# Side-chain swaps in a minibinder for a tRNA-binding protein

The binder covers a patch of strands and loops on a tRNA-binding protein from Alphaproteobacteria, a surface that mixes charged, polar and nonpolar side chains. Every structure and outcome here is computed, by comparing predicted interfaces, and none is measured.

Target sequence: MSKDQIVYDDFAKIEIRIGRVVSVLPFERARNPSYKVEVDFGTFGRKWSSAQITSYAADELVGRLVSCVINMPPRNIAGFQSEILILGARNAAGEVKVLSPTQDVEIGGEVF

Starting binder, 94 residues: MTPEERKKRNLKWLNVFSEVIENSPIFSEEQKREAQKDLENWRAWAYEPYTKEDIIYDVSDFLAYKYADGDEEKAKKILRYLEREFEKKLKELQ

Predicted starting complex, target first:
Amino acid sequence: MSKDQIVYDDFAKIEIRIGRVVSVLPFERARNPSYKVEVDFGTFGRKWSSAQITSYAADELVGRLVSCVINMPPRNIAGFQSEILILGARNAAGEVKVLSPTQDVEIGGEVF
Amino acid sequence: MTPEERKKRNLKWLNVFSEVIENSPIFSEEQKREAQKDLENWRAWAYEPYTKEDIIYDVSDFLAYKYADGDEEKAKKILRYLEREFEKKLKELQ
């Protein structure tokens, strides 16, 4: 079922930035298979996420550019403070895949 | 289910937890106030496609480890207590 129509101001409130994955750690306490992921946004700092992206090997993620929402309140997941939302979509097998630019972009650059 | 229907459902489950916490004999009044503030983190994410089990476990685990003072067995007991009371209270509202 599709969502209701919005206006630009609704979209403009969402701060989406490109960051680079710098750390990927196991998250053993998570109920759903997850990593703890540290993302570098350059001048906007480094931030952590809990992300259900274990279909990737950890070394496939380190260094990858990812699109993230960075202006949400943190979320507690199994004792971990997840600060950001790494954006993704599911493939046909139901695996979450991250959203990355196809060409190089500036770290911390805003998605519009 | 629309995102708005999902939000309403998730908030209903979090409100059940709010009542479980408020009526709990195992938390002090100060702990109850802290836990109610902590629930706001989950309310801020109410659009998420949580299952009931995700919400039950995530909230119960957080509170259990927060108030167990590093005692793993105490944490497990608190976690089981909260999960059971949530299910009991949810059924009473039907």
């Amino acid at each position: 079922m599709s969502k209701d129509q919005i206006v630009y101001d609704d979209f403009a409130k969402i701060e989406i930035r490109i960051g680079r994955v710098v750390s990927v750690l196991p998250f053993e306490r998570a109920r759903n298979p997850s990593y703890k992921v540290e993302v570098d946004f350059g001048t906007f700092g480094r931030k952590w996420s809990s992300a259900q992206i274990t279909s990737y090997a950890a070394d496939e993620l380190v260094g990858r550019l990812v699109s993230c929402v960075i202006n949400m309140p943190p979320r507690n997941i199994a004792g971990f403070q997840s600060e950001i939302l790494i954006l993704g979509a599911r493939n046909a097998a139901g695996e979450v895949k991250v959203l990355s630019p196809t060409q190089d972009v500036e770290i911390g650059g805003e998605v519009f | 289910m629309t995102p708005e229907e999902r939000k309403k459902r998730n908030l209903k489950w979090l409100n059940v937890f709010s009542e479980v916490i408020e009526n709990s004999p195992i938390f002090s009044e100060e702990q109850k106030r802290e836990a109610q503030k902590d629930l706001e983190n989950w309310r801020a994410w109410a659009y998420e496609p949580y299952t009931k089990e995700d919400i039950i476990y995530d909230v119960s685990d957080f509170l259990a480890y927060k108030y167990a003072d590093g005692d793993e067995e105490k944490a497990k007991k608190i976690l089981r207590y909260l999960e059971r009371e949530f299910e009991k209270k949810l059924k009473e509202l039907q």

Each step swaps binder residues in the working design, the best version so far, and is compared with it.

## 1. Tyr57 and Asp61

Helix 3 takes two swaps, tyrosine 57 to alanine and aspartate 61 to isoleucine. The starting design has no reliable placement on the target, so neither residue has known partners. With both applied, predicted binding is reduced, and they are dropped. The variant is also unplaced, so contacts cannot explain the loss.

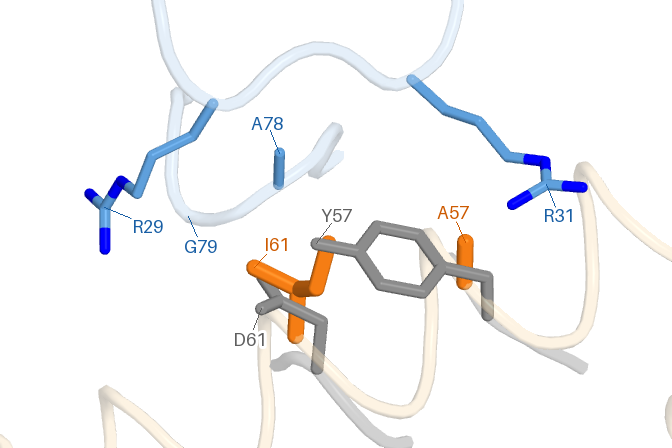
Tyrosine 57 to alanine and aspartate 61 to isoleucine, with old side chains gray, new ones orange, and target Arg29, Arg31, Ala78 and Gly79 blue. Here and below, any dashes link polar atoms that lie close in one sampled model; some don't hold up in repeat predictions, and the text doesn't count them.

## 2. Pro3, Trp45 and Glu48

The swaps are proline 3 to alanine in helix 1, tryptophan 45 to methionine in helix 2, and glutamate 48 to threonine in a loop, all without established contacts. For this trio, computed binding is lower. The pose stays uncertain, no single swap can be blamed, and none is kept.

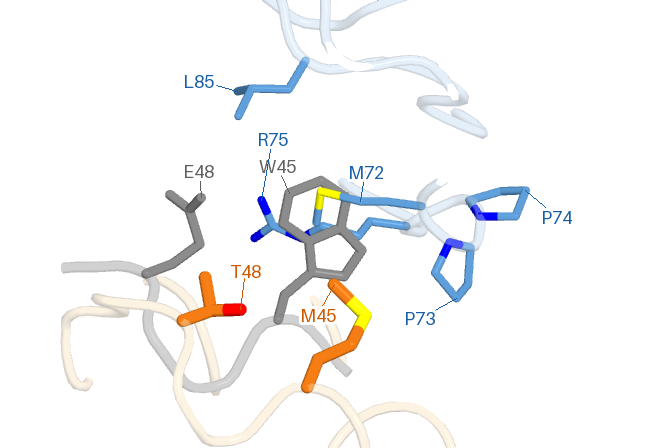
Tryptophan 45 to methionine and glutamate 48 to threonine, with target Met72, Pro73, Pro74, Arg75 and Leu85.

## 3. Tyr57

Tyrosine 57 to asparagine replaces a helix 3 ring, its partners still unknown, with a short amide. Once it is introduced, the modelled interaction weakens. No dependable pose shows why, and tyrosine stays.

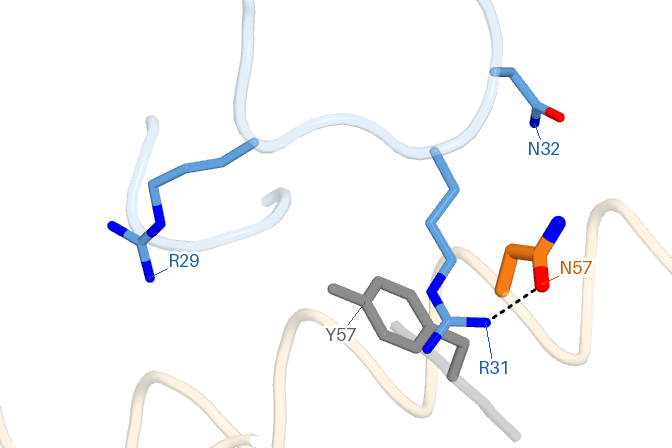
Tyrosine 57 to asparagine, with target Arg29, Arg31 and Asn32.

## 4. Leu79

Leucine 79 to isoleucine moves a side-chain branch in helix 4, where no contacts can yet be assigned. This variant is predicted to bind about as tightly as the working design. It remains unplaced, and the conservative swap is not kept.

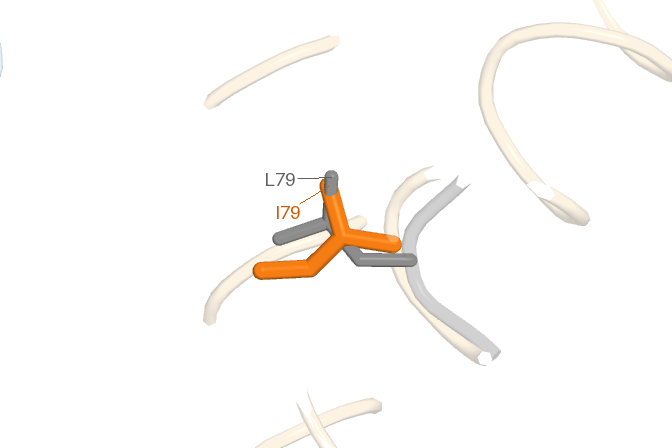
Leucine 79 to isoleucine, with no target residue close enough to draw.

## 5. Lys8

Lysine 8 to glutamate reverses a charge in helix 1, again with no known partner. Assuming the binder acquires it, the complex is expected to be about as stable as before. No clear pose emerges, and the starting sequence remains the working design.

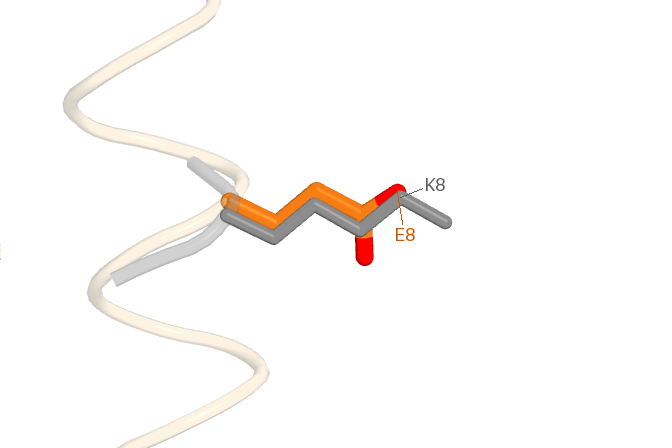
Lysine 8 to glutamate, with no target residue nearby.

## 6. Phe62

Phenylalanine 62 to methionine trades a rigid helix 3 ring, with no assignable contacts, for a flexible chain. With it applied, predicted binding is enhanced. The binder now has a credible pose, with Met62 resting against target Asn76. A slim, adaptable side chain may fit here more easily than a ring. The swap is carried forward.

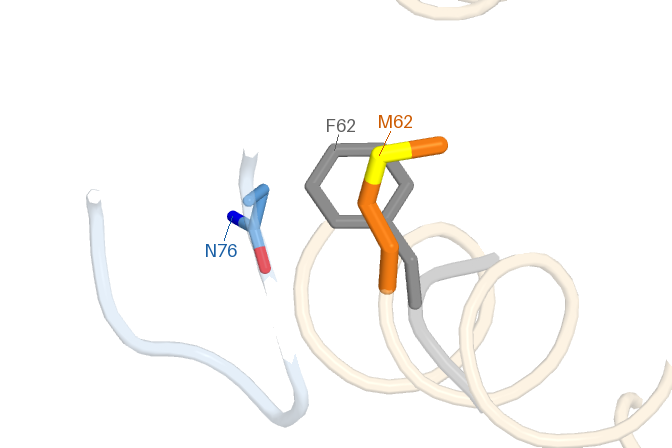
Phenylalanine 62 to methionine, with target Asn76.

## 7. Ser28

Serine 28 to threonine adds a methyl group to a loop residue that has no lasting target contact. For this swap, computed binding is about steady, and serine is retained. Thr28 also stays clear of the target. Binder Tyr65 loses its packing against target Gly79, apparently at little cost.

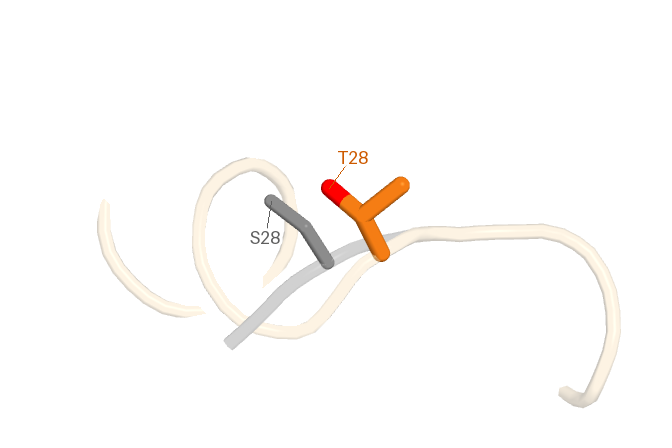
Serine 28 to threonine, with no target residue within drawing range.

## 8. Trp42 and Tyr65

The swaps are tryptophan 42 to phenylalanine in helix 2 and tyrosine 65 to phenylalanine in helix 3. Trp42 lies against target Arg75, and Tyr65 against target Gly79. Once both are introduced, the modelled interaction weakens sharply. The pose becomes unreliable, and both are discarded. Each swap removes a hydrogen-bond donor, and the first also shrinks the ring available to the arginine. Either could be responsible.

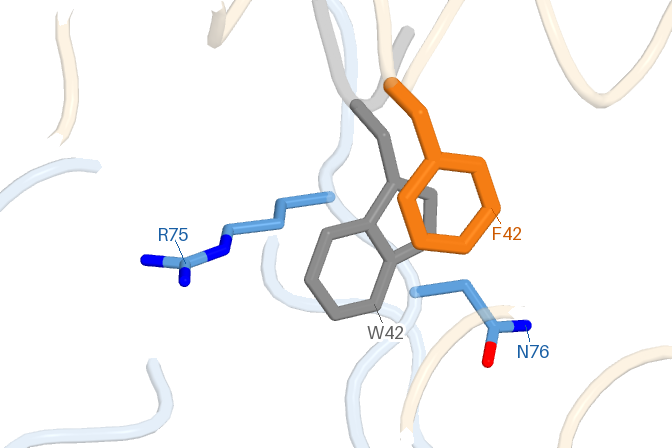
Tryptophan 42 to phenylalanine, with target Arg75 and Asn76.

## 9. Trp45, Glu48 and Asp61

This step combines tryptophan 45 to valine, glutamate 48 to aspartate and aspartate 61 to glutamate. Trp45 covers target Met72, Arg75 and Leu85 and hydrogen-bonds to the backbone of target Pro73. Glu48 grazes target Arg75 and Leu85, while Asp61 forms a salt bridge with target Arg29 and touches target Ala78.

The variant is predicted to bind far less tightly than the working design. It has no dependable pose and is dropped. Valine offers neither tryptophan's broad face nor its ring NH, a plausible cause, though the other swaps may contribute.

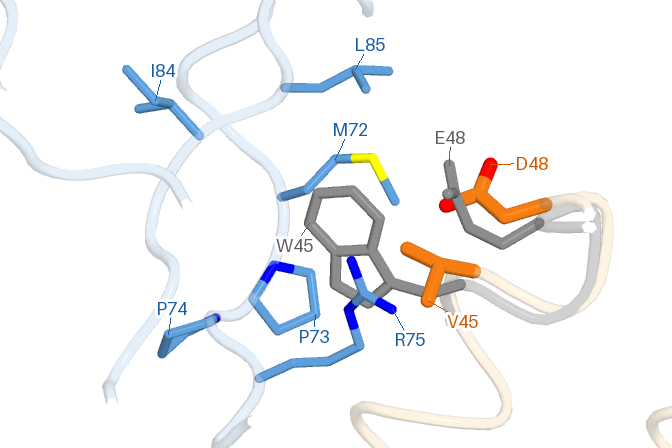
Tryptophan 45 to valine and glutamate 48 to aspartate, laid onto the earlier design's pose, with target Met72, Pro73, Arg75 and Leu85.

## 10. Tyr57

Tyrosine 57 to asparagine is tried again, now with Met62 present and the tyrosine lying against target Arg31. Assuming the binder acquires it, the complex is expected to be about as stable as before, so it is not adopted.

Asn57 still packs against that arginine. Binder Asp61 moves its salt bridge from target Arg29 to Arg31, and binder Asp54 loses its own bridge to Arg31. Binder Pro3 and Tyr65 gain contact with target Lys3 and Ala78, respectively. These gains and losses may cancel.

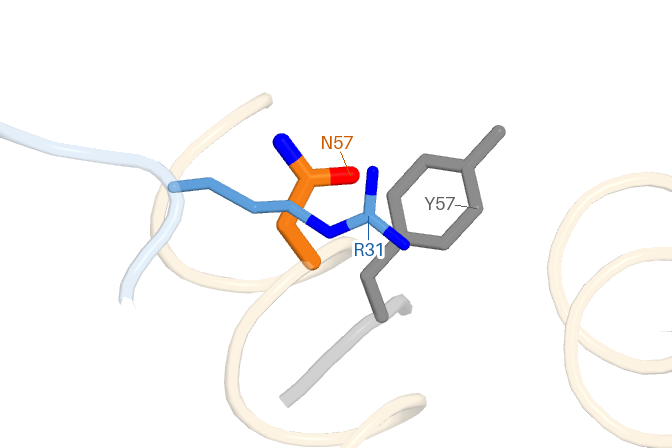
Tyrosine 57 to asparagine, with target Arg31.

## 11. Lys88

Lysine 88 to arginine alters a helix 4 residue with no persistent target contact. With it applied, predicted binding is roughly maintained. Arg88 keeps the charge and finds no partner either, which probably explains the result. Lysine stays.

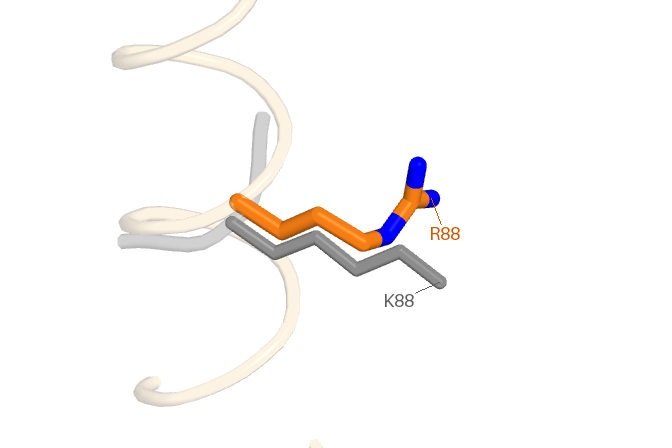
Lysine 88 to arginine, with no target residue close enough to show.

## 12. Met62

Methionine 62 to isoleucine changes the helix 3 residue resting on target Asn76. For this swap, computed binding is lower, and methionine is retained. The variant cannot be placed reliably. Isoleucine is shorter and branches near the backbone. Together with the phenylalanine result, this suggests that shape and flexibility matter here beyond hydrophobicity.

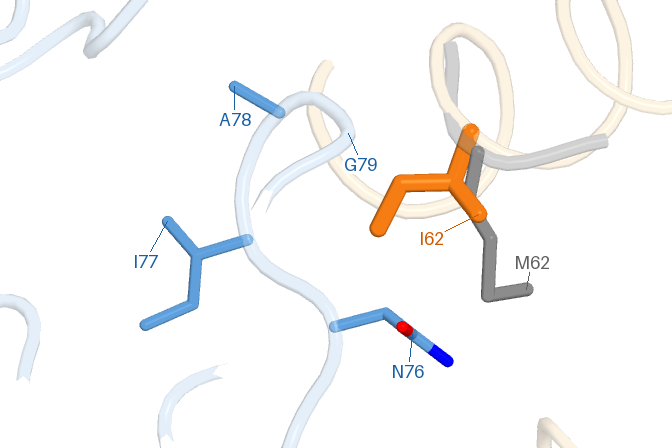
Methionine 62 to isoleucine, with target Asn76, Ile77, Ala78 and Gly79.

## 13. Trp45 and Asp61

The swaps are tryptophan 45 to aspartate and aspartate 61 to tryptophan. Trp45 spans target Met72, Pro73, Arg75 and Leu85, and Asp61 meets target Arg29 and Ala78. Once both are introduced, the modelled interaction weakens greatly. No trustworthy pose remains, and neither is kept. Putting a charge on a largely nonpolar patch and removing an arginine's acidic partner could both be costly.

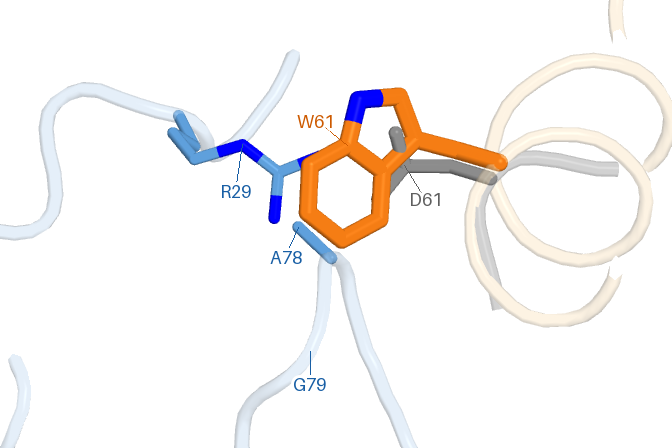
Aspartate 61 to tryptophan, laid onto the earlier design's pose, with target Arg29, Ala78 and Gly79.

## 14. Glu48 and Ala68

Two loop residues change, glutamate 48 to phenylalanine and alanine 68 to valine. Glu48 only brushes target Arg75 and Leu85, and Ala68 has no regular target contact. This variant is predicted to bind more tightly than the working design, and both swaps are carried forward.

Phe48 just reaches target Leu85, Val68 stays off the target, and binder Tyr65 loses target Gly79. A ring may suit the leucine better than a carboxylate does, but these contacts neither explain the gain well nor separate the swaps.

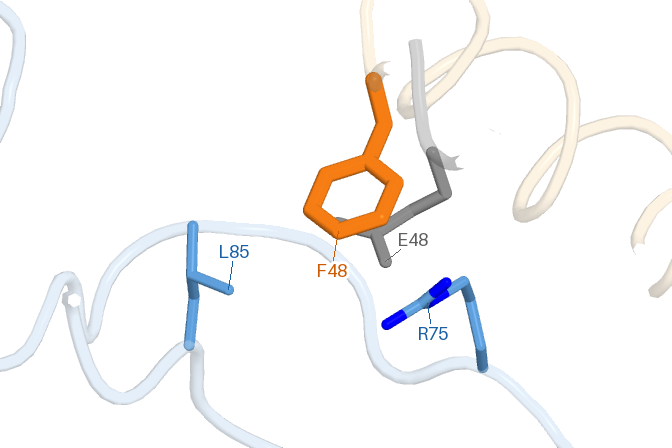
Glutamate 48 to phenylalanine, with target Arg75 and Leu85.

## 15. Met1 and Met62

The swaps are methionine 1 to phenylalanine, at a terminus with no stable target contact, and methionine 62 to asparagine, against target Asn76. Assuming the binder acquires both, the complex is expected to be less stable, so they are dropped.

Phe1 finds no partner, while Asn62 touches target Asn76 and hydrogen-bonds to it. That bond may not repay the loss of methionine's nonpolar reach, although Phe1 could also play a part.

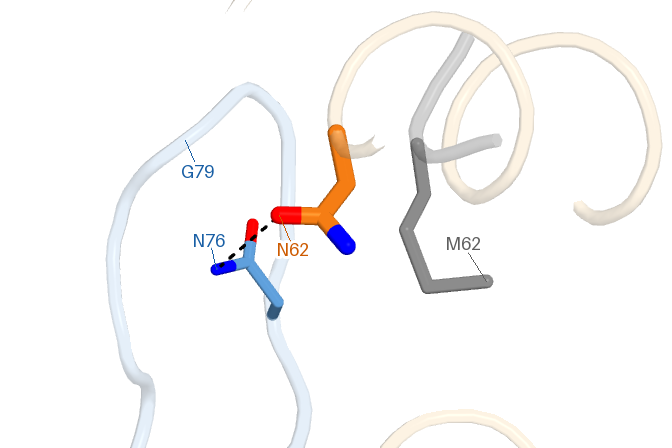
Methionine 62 to asparagine, with target Asn76 and Gly79.

## 16. Lys66

Lysine 66 to leucine removes a helix 3 charge that has no consistent target partner. With it applied, predicted binding is enhanced, and it joins the working design. Leu66 lightly touches target Asn76, and binder Asp38 now packs against and hydrogen-bonds to that same residue. The benefit may be indirect, with leucine helping its neighbours settle around the asparagine.

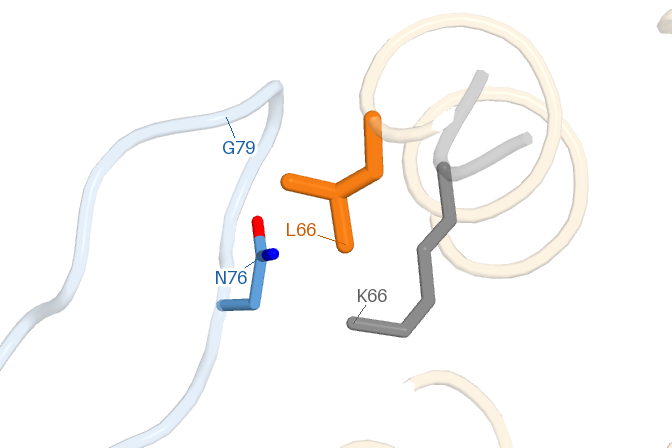
Lysine 66 to leucine, with target Asn76 and Gly79.

## 17. Leu14

Leucine 14 to phenylalanine enlarges a helix 1 residue that does not regularly touch the target. For this swap, computed binding is much lower, and leucine stays.

Phe14 also stays off the target, but other contacts shift. Binder Asp38 loses target Asn76 and binder Asn41 loses target Pro74, while binder Trp42 and Asp61 gain packing with target Ile77 and Ala78, respectively. The larger ring may disturb the binder's own packing and displace helix 2.

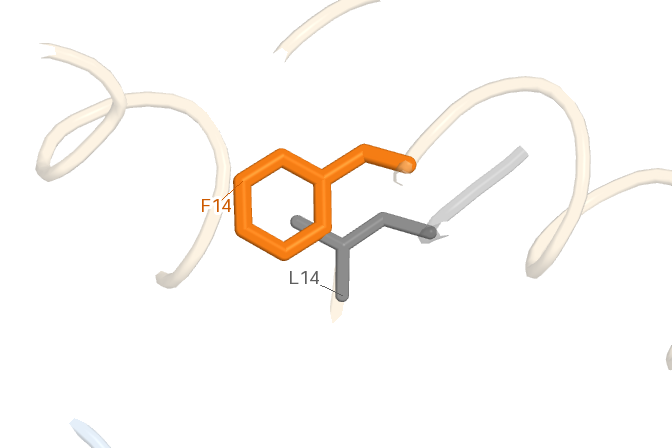
Leucine 14 to phenylalanine, with no target residue in range.

## 18. Tyr57

Tyrosine 57 to asparagine returns in a design that now carries Phe48, Leu66 and Val68, with the tyrosine still against target Arg31. Once it is introduced, the modelled interaction persists essentially unaltered, and the swap is not kept.

Asn57 holds that contact and hydrogen-bonds to target Asn32. Binder Trp42, Phe48 and Asp54 gain contacts with target Ile77, Leu85 and Gln52, respectively. However, binder Glu53 and Asp54 lose their bonds to target Arg31, and binder Asn41 loses its packing on target Pro74. The exchange appears even.

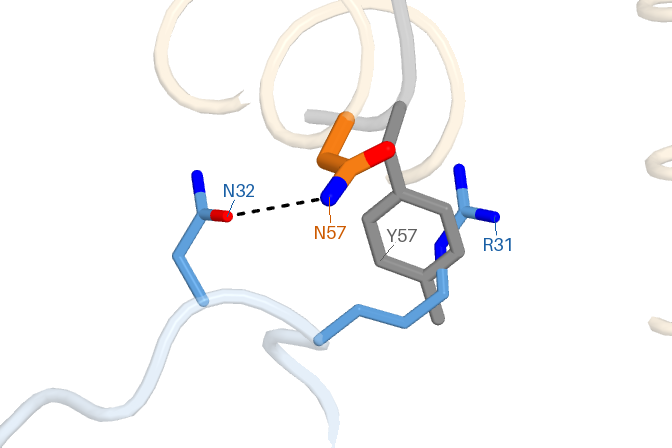
Tyrosine 57 to asparagine, with the old binder laid onto the new pose and target Arg31 and Asn32 drawn.

## 19. Asp38, Asp54 and Tyr57

The swaps are aspartate 38 to asparagine in helix 2, with aspartate 54 to glutamine and tyrosine 57 to asparagine in helix 3. Asp38 packs against and hydrogen-bonds to target Asn76. Asp54 forms a salt bridge with target Arg31 and a hydrogen bond with target Asn32, and Tyr57 rests on that arginine. The variant is predicted to bind more tightly than the working design, and all three are kept.

Asn38 only skims target Asn76 and Gln81. Gln54 packs against target Asn32, makes a backbone hydrogen bond to it, and also bonds to target Gln52. Asn57 stays against target Arg31 and, like binder Asp58, hydrogen-bonds to target Asn32. Binder Asp61 bonds to the backbone of target Arg31, which loses its links to binder Glu53 and Asp58. Binder Phe48 settles onto target Leu85, while binder Asn41 loses its packing on target Pro74.

Amides both donate and accept hydrogen bonds, which may suit this polar loop. Asn57 alone made little difference, so the gain presumably needs at least one of its companions.

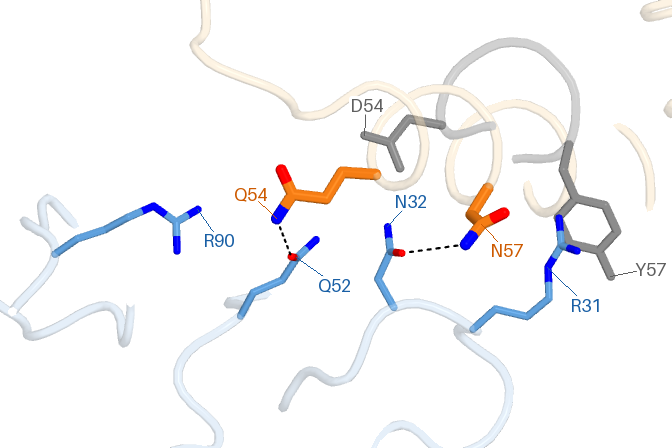
Aspartate 54 to glutamine and tyrosine 57 to asparagine, with target Arg31, Asn32, Gln52 and Arg90.

## The resulting design

The best design overall comes from step 19 and differs from the start by Asn38, Phe48, Gln54, Asn57, Met62, Leu66 and Val68. Its predicted binding is far better than the start's, and its interface is modelled with confidence.

Final sequence: MTPEERKKRNLKWLNVFSEVIENSPIFSEEQKREAQKNLENWRAWAYFPYTKEQIINDVSDMLAYLYVDGDEEKAKKILRYLEREFEKKLKELQ

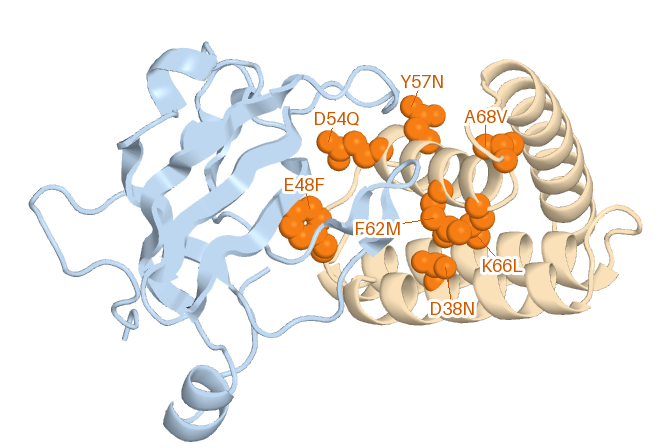
The whole final complex, with the target pale blue, the binder pale orange, and side chains that differ from the start as orange spheres.

## What this target wants from a binder

Along the target strand and loops from Met72 to Leu85, the predictions favor large aromatic side chains. Binder Trp45 covers target Met72, Arg75 and Leu85, and binder Trp42 covers target Arg75 and Ile77. They also hydrogen-bond to the target backbone at Pro73 and Asn76, respectively. Binder Asn41, Ala44, Phe48 and Tyr50 complete this patch. Against target Asn76, flexible methionine is preferred at binder position 62, with leucine nearby at 66.

At the target loop from Arg29 to Asn32, they favor acids for the arginines and hydrogen-bonding groups for the asparagine. Binder Asp61 and Glu83 pair with target Arg31, and binder Glu72 with target Arg29, while binder Tyr65 and Leu79 add packing. Binder Gln54, Asn57 and Asp58 surround target Asn32.

The predictions argue against phenylalanine or isoleucine at binder position 62 and against phenylalanine at 14, even though that position lies off the interface. Every variant replacing binder Trp42, Trp45, Asp61 or Tyr65 also fares worse, but each carries several swaps, so the individual importance of these residues remains an inference.